# Meeting an Acidic Helix: Sixteen Rounds on a Nanobody Interface

The target is a eukaryotic gamma carbonic anhydrase, a member of an enzyme family that interconverts carbon dioxide and bicarbonate. The site lies mainly on a helix where acidic side chains sit among greasy ones, with arginines nearby. A binder must therefore answer negative charge without burying charge unpaired, and still cover the greasy patches. The binder is a nanobody, which reaches its target mostly through three loops, CDR1, CDR2 and CDR3. All structures and outcomes here are computed, not measured: a structure prediction model built each complex, and each effect on binding is judged from how it scored the interface.

Target sequence: MLRLWRATGAPSRSALGTSRFARPRRAPERGVTFEHHGCTPDVAAAAFCASTASVVGDVALARDASVWYNCVLRGDGAAIRIGARSNIQDGTVVHVDSDRLGAKGSRPTIVGEDVTVGHMALLHACTLGDRSFVGMSATVMSHATMEEDSMLAAGSLLTGGKTVGAGELWGGRPAKFMRRLKPGEIDFIVESAAAYVDFARSHAPGDA

Starting nanobody: EVQLVESGGGLVQAGGSLRLSCVASGIDVEYHGLAWYRQPPGNERDWVATIRVRTIEYADSVKGRFTVSRDNAKNTLYLQMNSLEPEDTATYYCWDNIADIWGQGTLVTVSS

Folding the sequences together gives this model.
């Protein structure tokens, strides 16, 4: 847990708070979106959706959500919803579970508010509660749930139908309960989301 | 652009109280870790207190006398300083951990 993010007394700095380089005029604000069967992704509220992301069909990004480089969000059989201030980091794949026969069995992927989904993750027809944290390269399988204030360790496999309980840390392949999170780790989850809103704004084509 | 503006400093007698404010813009204080630091005349900047979403911490020298808090609706961080001592004389700064931005400071002078 990081209590003091300043380890030593820093010299007084008169350094700027702003870049000295002119920003380009506004470029496209959102990634590449694709209509599918009459559903067009709704990404207007996002802070950033990378131009190299592929966002398909029934996908909605809430206020200050961000989708990073080379992500695939494919809502072609059920909905994908990304909550406020949540970030889907580089190379992550988000998919749903579509109907098999008849008009049954579709399963959305729902991501709550203040969620961090680390690089190269895989989310498939799962539910991530508010302030959950998916470590880089982790996989969350169909019908799995992460409750609020929870964490799945990097590289873990949360198998189908499993639930990471509120306040819990799980890890491994297959993922199992490891311990409860400390208050400072929940602070980190919220601050991770806030930091990614800032990062997203600096990557967004706002000045082109 | 993130901006932090401190106020509430002034001259106060030893044993007295003072409340400092830090008004933020460009961030939402509800989701940030924020801290108070102080710089005594001729000395280095010292950590005073940190407030995060779930945790609050204080330097040993101020524990029990100072209280940090925030008002999310006003986007403002506070430092309530009680039982002030001459050694508390300093310029007080607020700091945002995510943007790594400081306010310009507010001077507190505690007289004997």
């Amino acid at each position: 847990m990081l209590r003091l993010w300043r380890a030593t007394g820093a010299p007084s700095r008169s350094a700027l708070g702003t870049s000295r380089f002119a920003r380009p005029r506004r470029a496209p604000e959102r990634g590449v979106t694709f209509e599918h069967h009459g559903c067009t992704p709704d990404v207007a509220a996002a802070a950033f959706c990378a131009s190299t992301a592929s966002v398909v069909g029934d996908v909605a990004l809430a206020r200050d959500a961000s989708v990073w480089y080379n992500c695939v969000l494919r809502g072609d059989g059920a909905a994908i919803r990304i909550g406020a201030r949540s970030n889907i980091q580089d190379g992550t794949v988000v998919h749903v579970d579509s109907d098999r026969l008849g008009a049954k069995g579709s399963r959305p992927t729902i991501v709550g508010e203040d969620v961090t989904v680390g690089h190269m993750a895989l989310l498939h027809a799962c539910t991530l509660g508010d302030r959950s944290f998916v470590g880089m390269s982790a996989t969350v399988m169909s019908h799995a749930t992460m409750e609020e204030d929870s964490m799945l360790a990097a590289g873990s496999l949360l198998t189908g139908g499993k639930t990471v309980g509120a306040g819990e840390l799980w890890g491994g392949r297959p993922a199992k309960f490891m311990r409860r999170l400390k208050p400072g780790e929940i602070d980190f989850i919220v601050e991770s989301a806030a930091a990614y809103v800032d990062f997203a704004r600096s990557h967004a084509p706002g000045d082109a | 652009e993130v901006q932090l503006v401190e106020s509430g400093g002034g001259l106060v007698q030893a044993g007295g109280s003072l409340r400092l404010s830090c008004v933020a813009s460009g961030i939402d204080v509800e989701y940030h870790g924020l801290a108070w630091y102080r710089q005594p005349p001729g000395n280095e900047r010292d950590w005073v207190a940190t407030i995060r979403v779930r945790t609050i911490e204080y330097a040993d020298s101020v524990k029990g006398r100072f209280t940090v808090s925030r008002d999310n609706a006003k986007n403002t961080l506070y430092l309530q300083m009680n039982s002030l001592e001459p050694e508390d004389t300093a310029t007080y700064y607020c700091w945002d951990n995510i943007a790594d931005i400081w306010g310009q400071g507010t001077l507190v002078t505690v007289s004997s």

Residues are numbered sequentially along each chain, not by an antibody scheme. In the starting model, the binder's Arg52 paired with the target's Glu191, and its Val53 made a backbone hydrogen bond to the target's Asp187. Each round altered the best design so far.

## 1. H32Y and T50A

The first round combined a CDR1 substitution, H32Y, with a CDR2 substitution, T50A. The pair was predicted to be strongly harmful, so the starting design stood. His32 had only grazed the target's Glu191 and Ala194, while Thr50 had rested on the target's Trp5. With both changed, the model could no longer place the binder with confidence. The contacts do not say which substitution mattered.

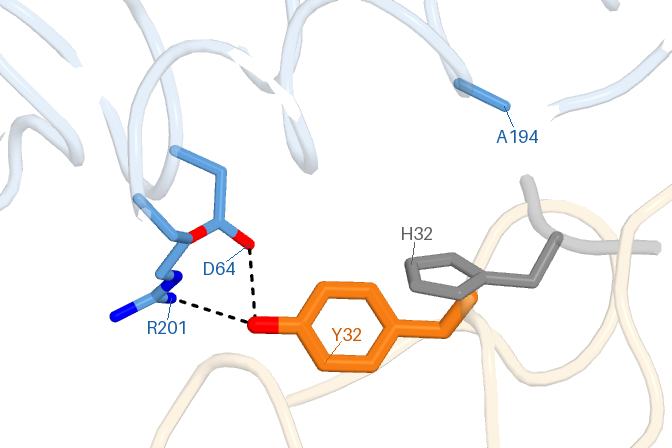
Close-up of H32Y, with the old side chain in gray, the new one in orange and the target's Asp64, Ala194 and Arg201 in blue. Each close-up shows one of several predicted models, with close polar atoms joined by dashes; some don't hold up in repeat predictions, and the text doesn't count them.

## 2. V53P and W95H

Here V53P in CDR2 was joined by W95H in CDR3. The double variant underperformed the best design so far in silico by a wide margin and was dropped. Val53 had offered a backbone hydrogen bond to the target's Asp187 and packed against Val190; Trp95 had packed on the target's Trp5. No reliable pose remained. Proline's stiff ring may have disturbed the backbone at 53, though the histidine could also have contributed.

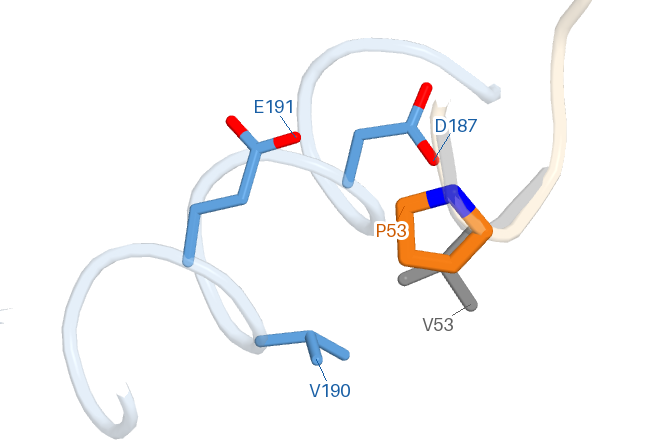
Close-up of V53P, the variant laid onto the earlier design's pose, with the target's Asp187, Val190 and Glu191.

## 3. R54I

This round tested one substitution, R54I in CDR2. It was predicted to be very harmful, and Arg54 stayed. That arginine had formed a salt bridge with the target's Asp149 and packed on Pro183 and Ile186, despite lying near the like-charged Arg131. The variant gave no trustworthy pose. A likely reason is that isoleucine, being uncharged, could not replace the salt bridge.

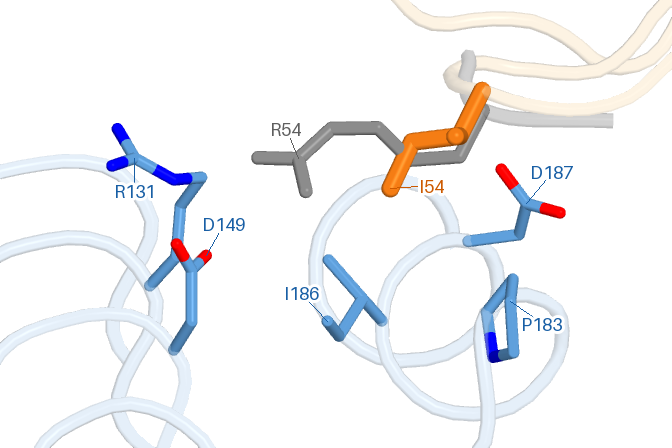
Close-up of R54I, the variant laid onto the earlier design's pose, with the target's Arg131, Asp149, Pro183, Ile186 and Asp187.

## 4. H32W and A99K

Two substitutions came together, H32W in CDR1 and A99K in CDR3. In silico, the result fell far short of the best design so far, which was kept. His32 had made only light contact with the target's Glu191 and Ala194, and Ala99 had no steady contact at all. Since so little was there to lose, the contacts do not explain why the predicted pose broke down.

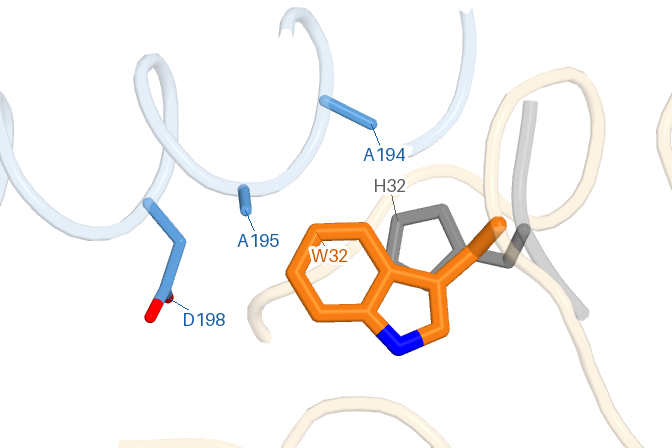
Close-up of H32W, with the target's Ala194, Ala195 and Asp198.

## 5. Y31R and E57K

Y31R in CDR1 was paired with E57K in CDR2. Together they outperformed the best design so far in silico, and both were carried forward. Tyr31 had packed on the target's Arg85 and Val190. Arg31 kept that packing and added a salt bridge with the target's Asp114, which plausibly outweighed its closeness to the like-charged Arg85. Lys57 had no steady contact, where Glu57 had only brushed Arg3. The pose also shifted, so the gain cannot be assigned to one substitution.

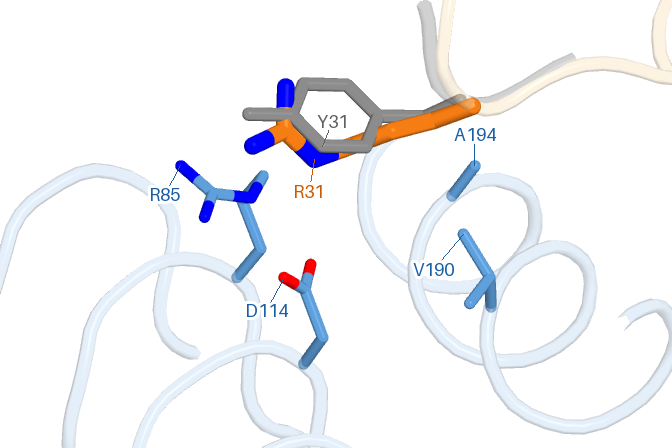
Close-up of Y31R, with the target's Arg85, Asp114, Val190 and Ala194.

## 6. G33R and T55V

This round placed G33R in CDR1 alongside T55V in CDR2. The combination was predicted to be harmful, and neither substitution was kept. Arg33 packed on the target's Glu191 but formed no salt bridge with it. Val55 still touched Pro183, yet the side-chain hydrogen bond from Thr55 to Asp187 was gone, as expected for a nonpolar replacement. The pose moved too, costing Arg52 its salt bridge with Asp187 and Val53 its backbone hydrogen bond there. The two effects cannot be separated.

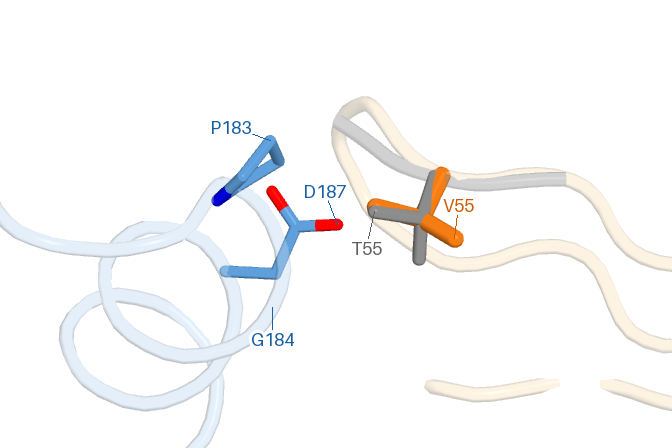
Close-up of T55V, the old binder laid onto the new pose, with the target's Pro183, Gly184 and Asp187.

## 7. H32R

H32R, in CDR1, was tried alone. It was predicted to be helpful and became part of the best design so far. His32 had barely met the target's Glu191 and Ala194, whereas Arg32 formed a salt bridge with the target's Asp198. With no other substitution present, the gain belongs to this one, probably because a positive charge now answered an acidic residue.

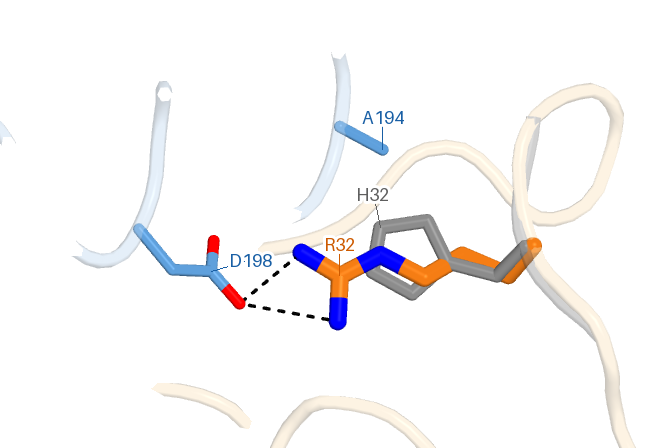
Close-up of H32R, the old binder laid onto the new pose, with the target's Ala194 and Asp198.

## 8. W95D

The single substitution was W95D, in CDR3. It underperformed badly in silico, and Trp95 was retained. Since the pose shift in round 5, Trp95 had been packing on the target's Arg3 and Pro11. Asp95 made no steady contact, and the binder's Ile98 also lost its packing on Glu191. A small acidic side chain presumably could not supply the broad surface of tryptophan.

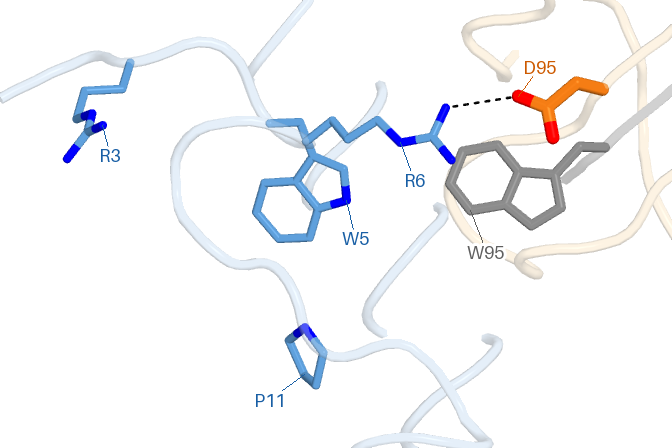
Close-up of W95D, with the target's Arg3, Trp5, Arg6 and Pro11.

## 9. R32F and N97Y

R32F in CDR1 was combined with N97Y in CDR3. This pair was predicted to be severely harmful and was rejected. Arg32 had held its salt bridge with the target's Asp198; Asn97 had packed on Arg3 and Trp5, with a backbone hydrogen bond to Arg3. The model found no dependable pose. Phenylalanine cannot pair with an acid, which may be part of the answer, but N97Y is not excluded.

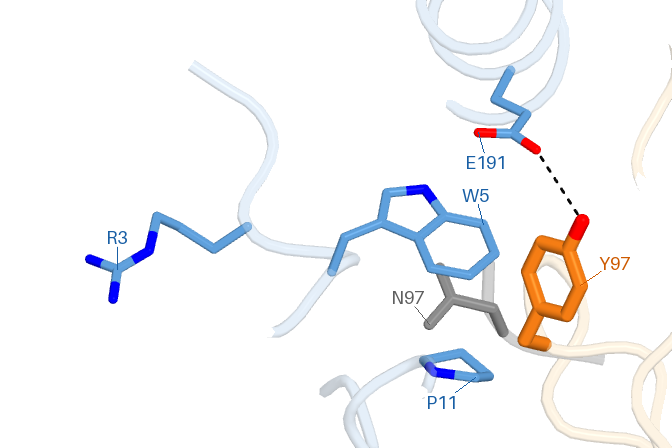
Close-up of N97Y, with the target's Arg3, Trp5, Pro11 and Glu191.

## 10. G33D and V53P

G33D in CDR1 arrived with V53P in CDR2. Against the best design so far, the double variant was much weaker in silico, and it was discarded. Gly33 had lightly touched the target's Trp5 and Glu191, while Val53 had its backbone hydrogen bond to Asp187 and packed on Asp187 and Val190. Confidence in the pose vanished. Aspartate near Glu191 would set like charges together, a plausible fault, though proline had also appeared in the failed pair of round 2.

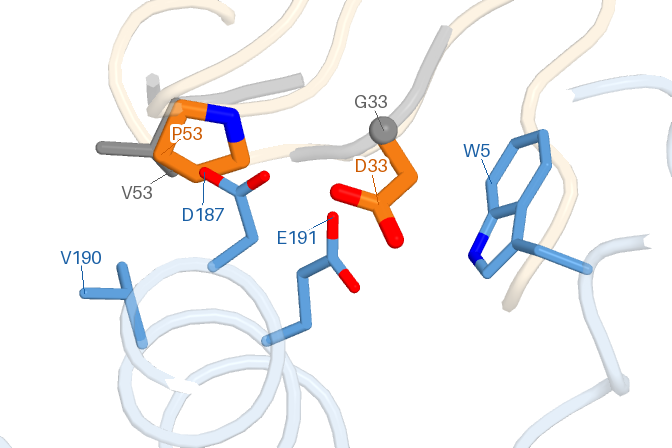
Close-up of V53P and G33D, the variant laid onto the earlier design's pose, with the target's Trp5, Asp187, Val190 and Glu191.

## 11. G33R and R54I

Two substitutions seen before, G33R in CDR1 and R54I in CDR2, were now made together. The pair was predicted to be helpful, and both entered the best design so far. Arg33 packed on the target's Glu191 and this time formed a salt bridge with it. Arg54 no longer had its salt bridge with Asp149, so isoleucine had less to lose than in round 3; Ile54 packed on Pro183 and Ile186 and kept the backbone hydrogen bond to Asp187. The pose shifted, with some CDR3 contacts lost, and the credit remains shared.

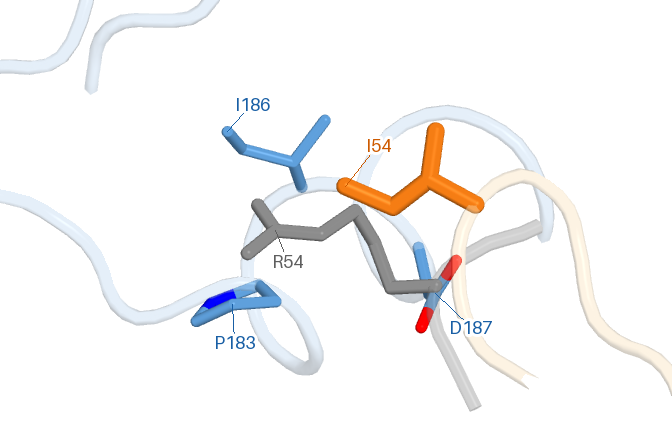
Close-up of R54I, with the target's Pro183, Ile186 and Asp187.

## 12. R52S and V53I

Both substitutions, R52S and V53I, fell in CDR2. They were predicted to be strongly harmful, and the best design so far was unchanged. Arg52 had made salt bridges with the target's Asp187 and Glu191, and Val53 had packed on Asp187 and Val190 beside its backbone hydrogen bond. No confident placement survived. Serine, short and uncharged, could not restore those salt bridges; the effect of V53I is unresolved.

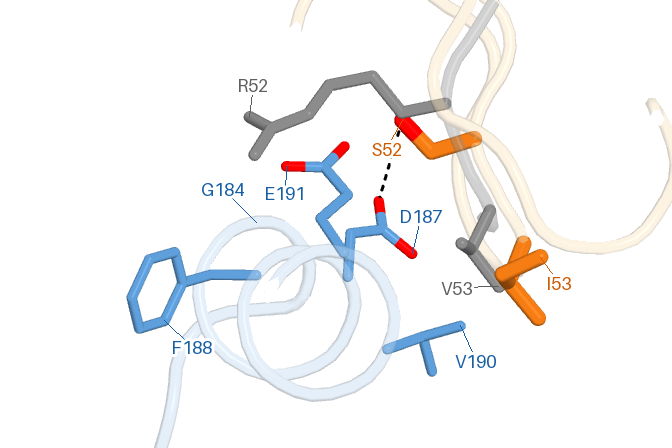
Close-up of R52S and V53I, with the target's Gly184, Asp187, Phe188, Val190 and Glu191.

## 13. R52K

R52K tested the same CDR2 position alone, keeping the positive charge. Even so, it underperformed the best design so far in silico by a large margin, and Arg52 remained. Arginine had bridged to both Asp187 and Glu191 of the target; with lysine, the predicted pose was no longer reliable. Charge alone was evidently not enough, perhaps because arginine's larger charged group is better suited to engaging two acids.

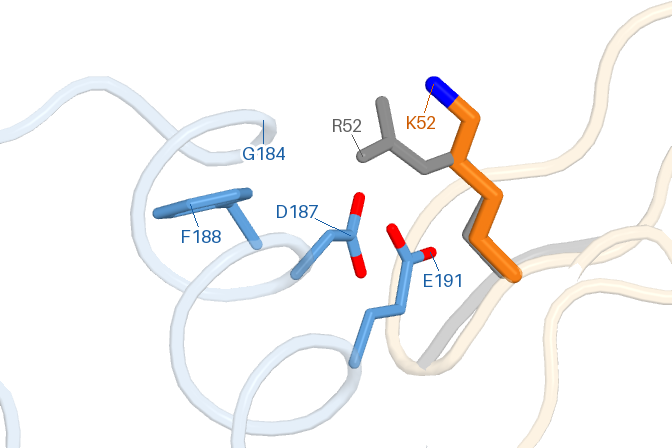
Close-up of R52K, with the target's Gly184, Asp187, Phe188 and Glu191.

## 14. R33F and V53G

R33F in CDR1 was coupled with V53G in CDR2. The outcome was predicted to be very harmful, and neither was adopted. Arg33 had packed on and paired with the target's Glu191, while Val53 had packed on Asp187 and Val190. The pose became untrustworthy. Phenylalanine lacks the charge to pair with Glu191 and glycine has no side chain to pack, so either loss could have contributed.

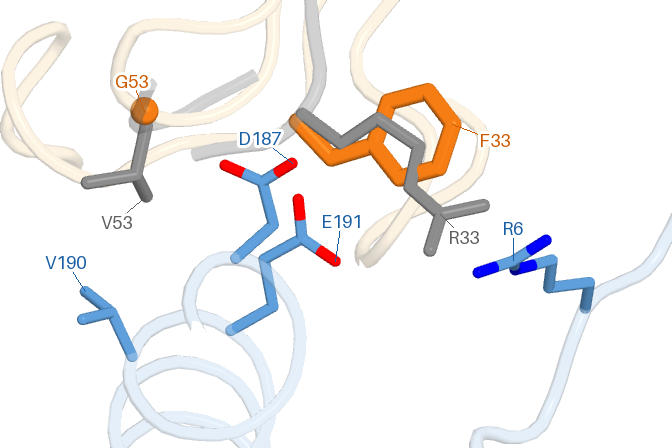
Close-up of R33F and V53G, the variant laid onto the earlier design's pose, with the target's Arg6, Asp187, Val190 and Glu191.

## 15. R52F

One substitution, R52F, returned to the middle of CDR2. In silico it too was far inferior to the best design so far, and it was not kept. The salt bridges from Arg52 to the target's Asp187 and Glu191 had no counterpart in a confident new pose. Phenylalanine offers bulk but no charge, which likely left both acids unanswered.

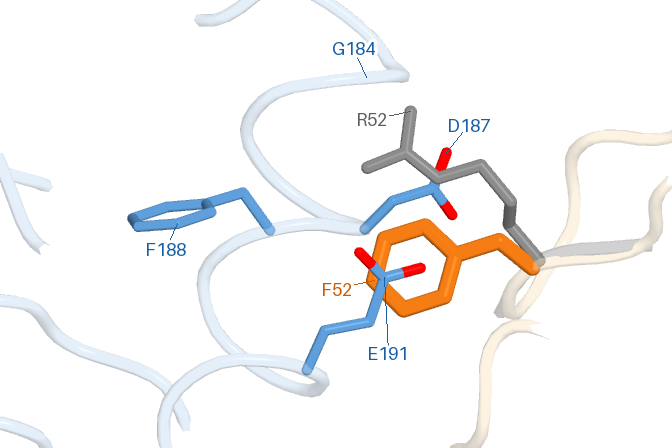
Close-up of R52F, the variant laid onto the earlier design's pose, with the target's Gly184, Asp187, Phe188 and Glu191.

## 16. R31I and I54V

R31I in CDR1 was made together with I54V in CDR2. The pair was predicted to be profoundly harmful and was set aside. Arg31 had paired with the target's Asp114 and packed on Arg85 and Val190; Ile54 had packed on Pro183 and Ile186. The model lost its confident pose. Isoleucine cannot form the salt bridge to Asp114, a probable cost, but the slightly smaller valine was not tested separately.

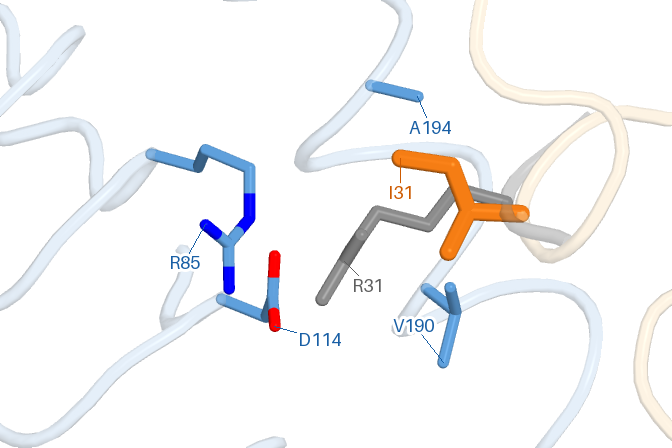
Close-up of R31I, with the target's Arg85, Asp114, Val190 and Ala194.

## What this target wants from a binder

The overall best was the design from round 11, carrying Y31R, H32R, G33R, R54I and E57K. It was predicted to be far better than the starting design, with a confident interface.

Final nanobody: EVQLVESGGGLVQAGGSLRLSCVASGIDVERRRLAWYRQPPGNERDWVATIRVITIKYADSVKGRFTVSRDNAKNTLYLQMNSLEPEDTATYYCWDNIADIWGQGTLVTVSS

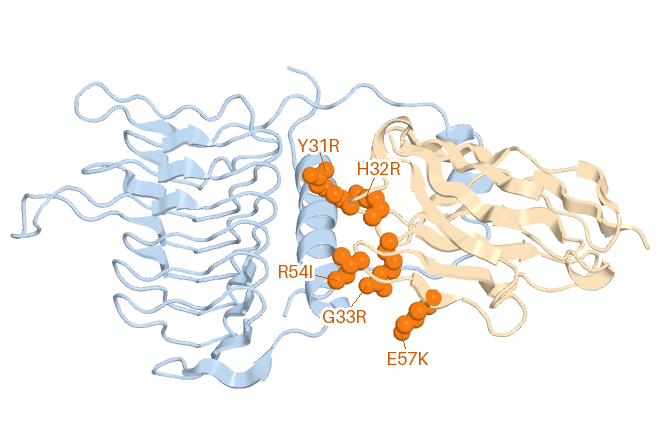
The whole final complex, with the target in pale blue, the binder in pale orange and the side chains that differ from the start as orange spheres.

The predictions favor a positively charged CDR1. Arginines at binder positions 31, 32 and 33 paired with the target's Asp114, Asp198 and Glu191 respectively. Only H32R was shown to help by itself; the other two arrived with partners, and G33R also appeared in a losing pair.

Position 52 gives the firmest lesson. Arginine is favored there, facing Asp187 and Glu191, because lysine and phenylalanine each failed alone. At 53, valine is the safest choice: proline, isoleucine and glycine all appeared in failed designs, though always with a partner. Position 54 depends on context, since isoleucine failed in the original pose but belonged to a winning pair after the interface had shifted. Threonine at 55 is worth keeping for its polar contact with Asp187, although its replacement was tested only alongside G33R.

In CDR3, the predictions favor a broad aromatic residue at 95, where aspartate alone was very damaging. In general, they advise against removing arginines that pair with the helix's acids, and against assuming that a substitution will behave the same way once the pose has moved.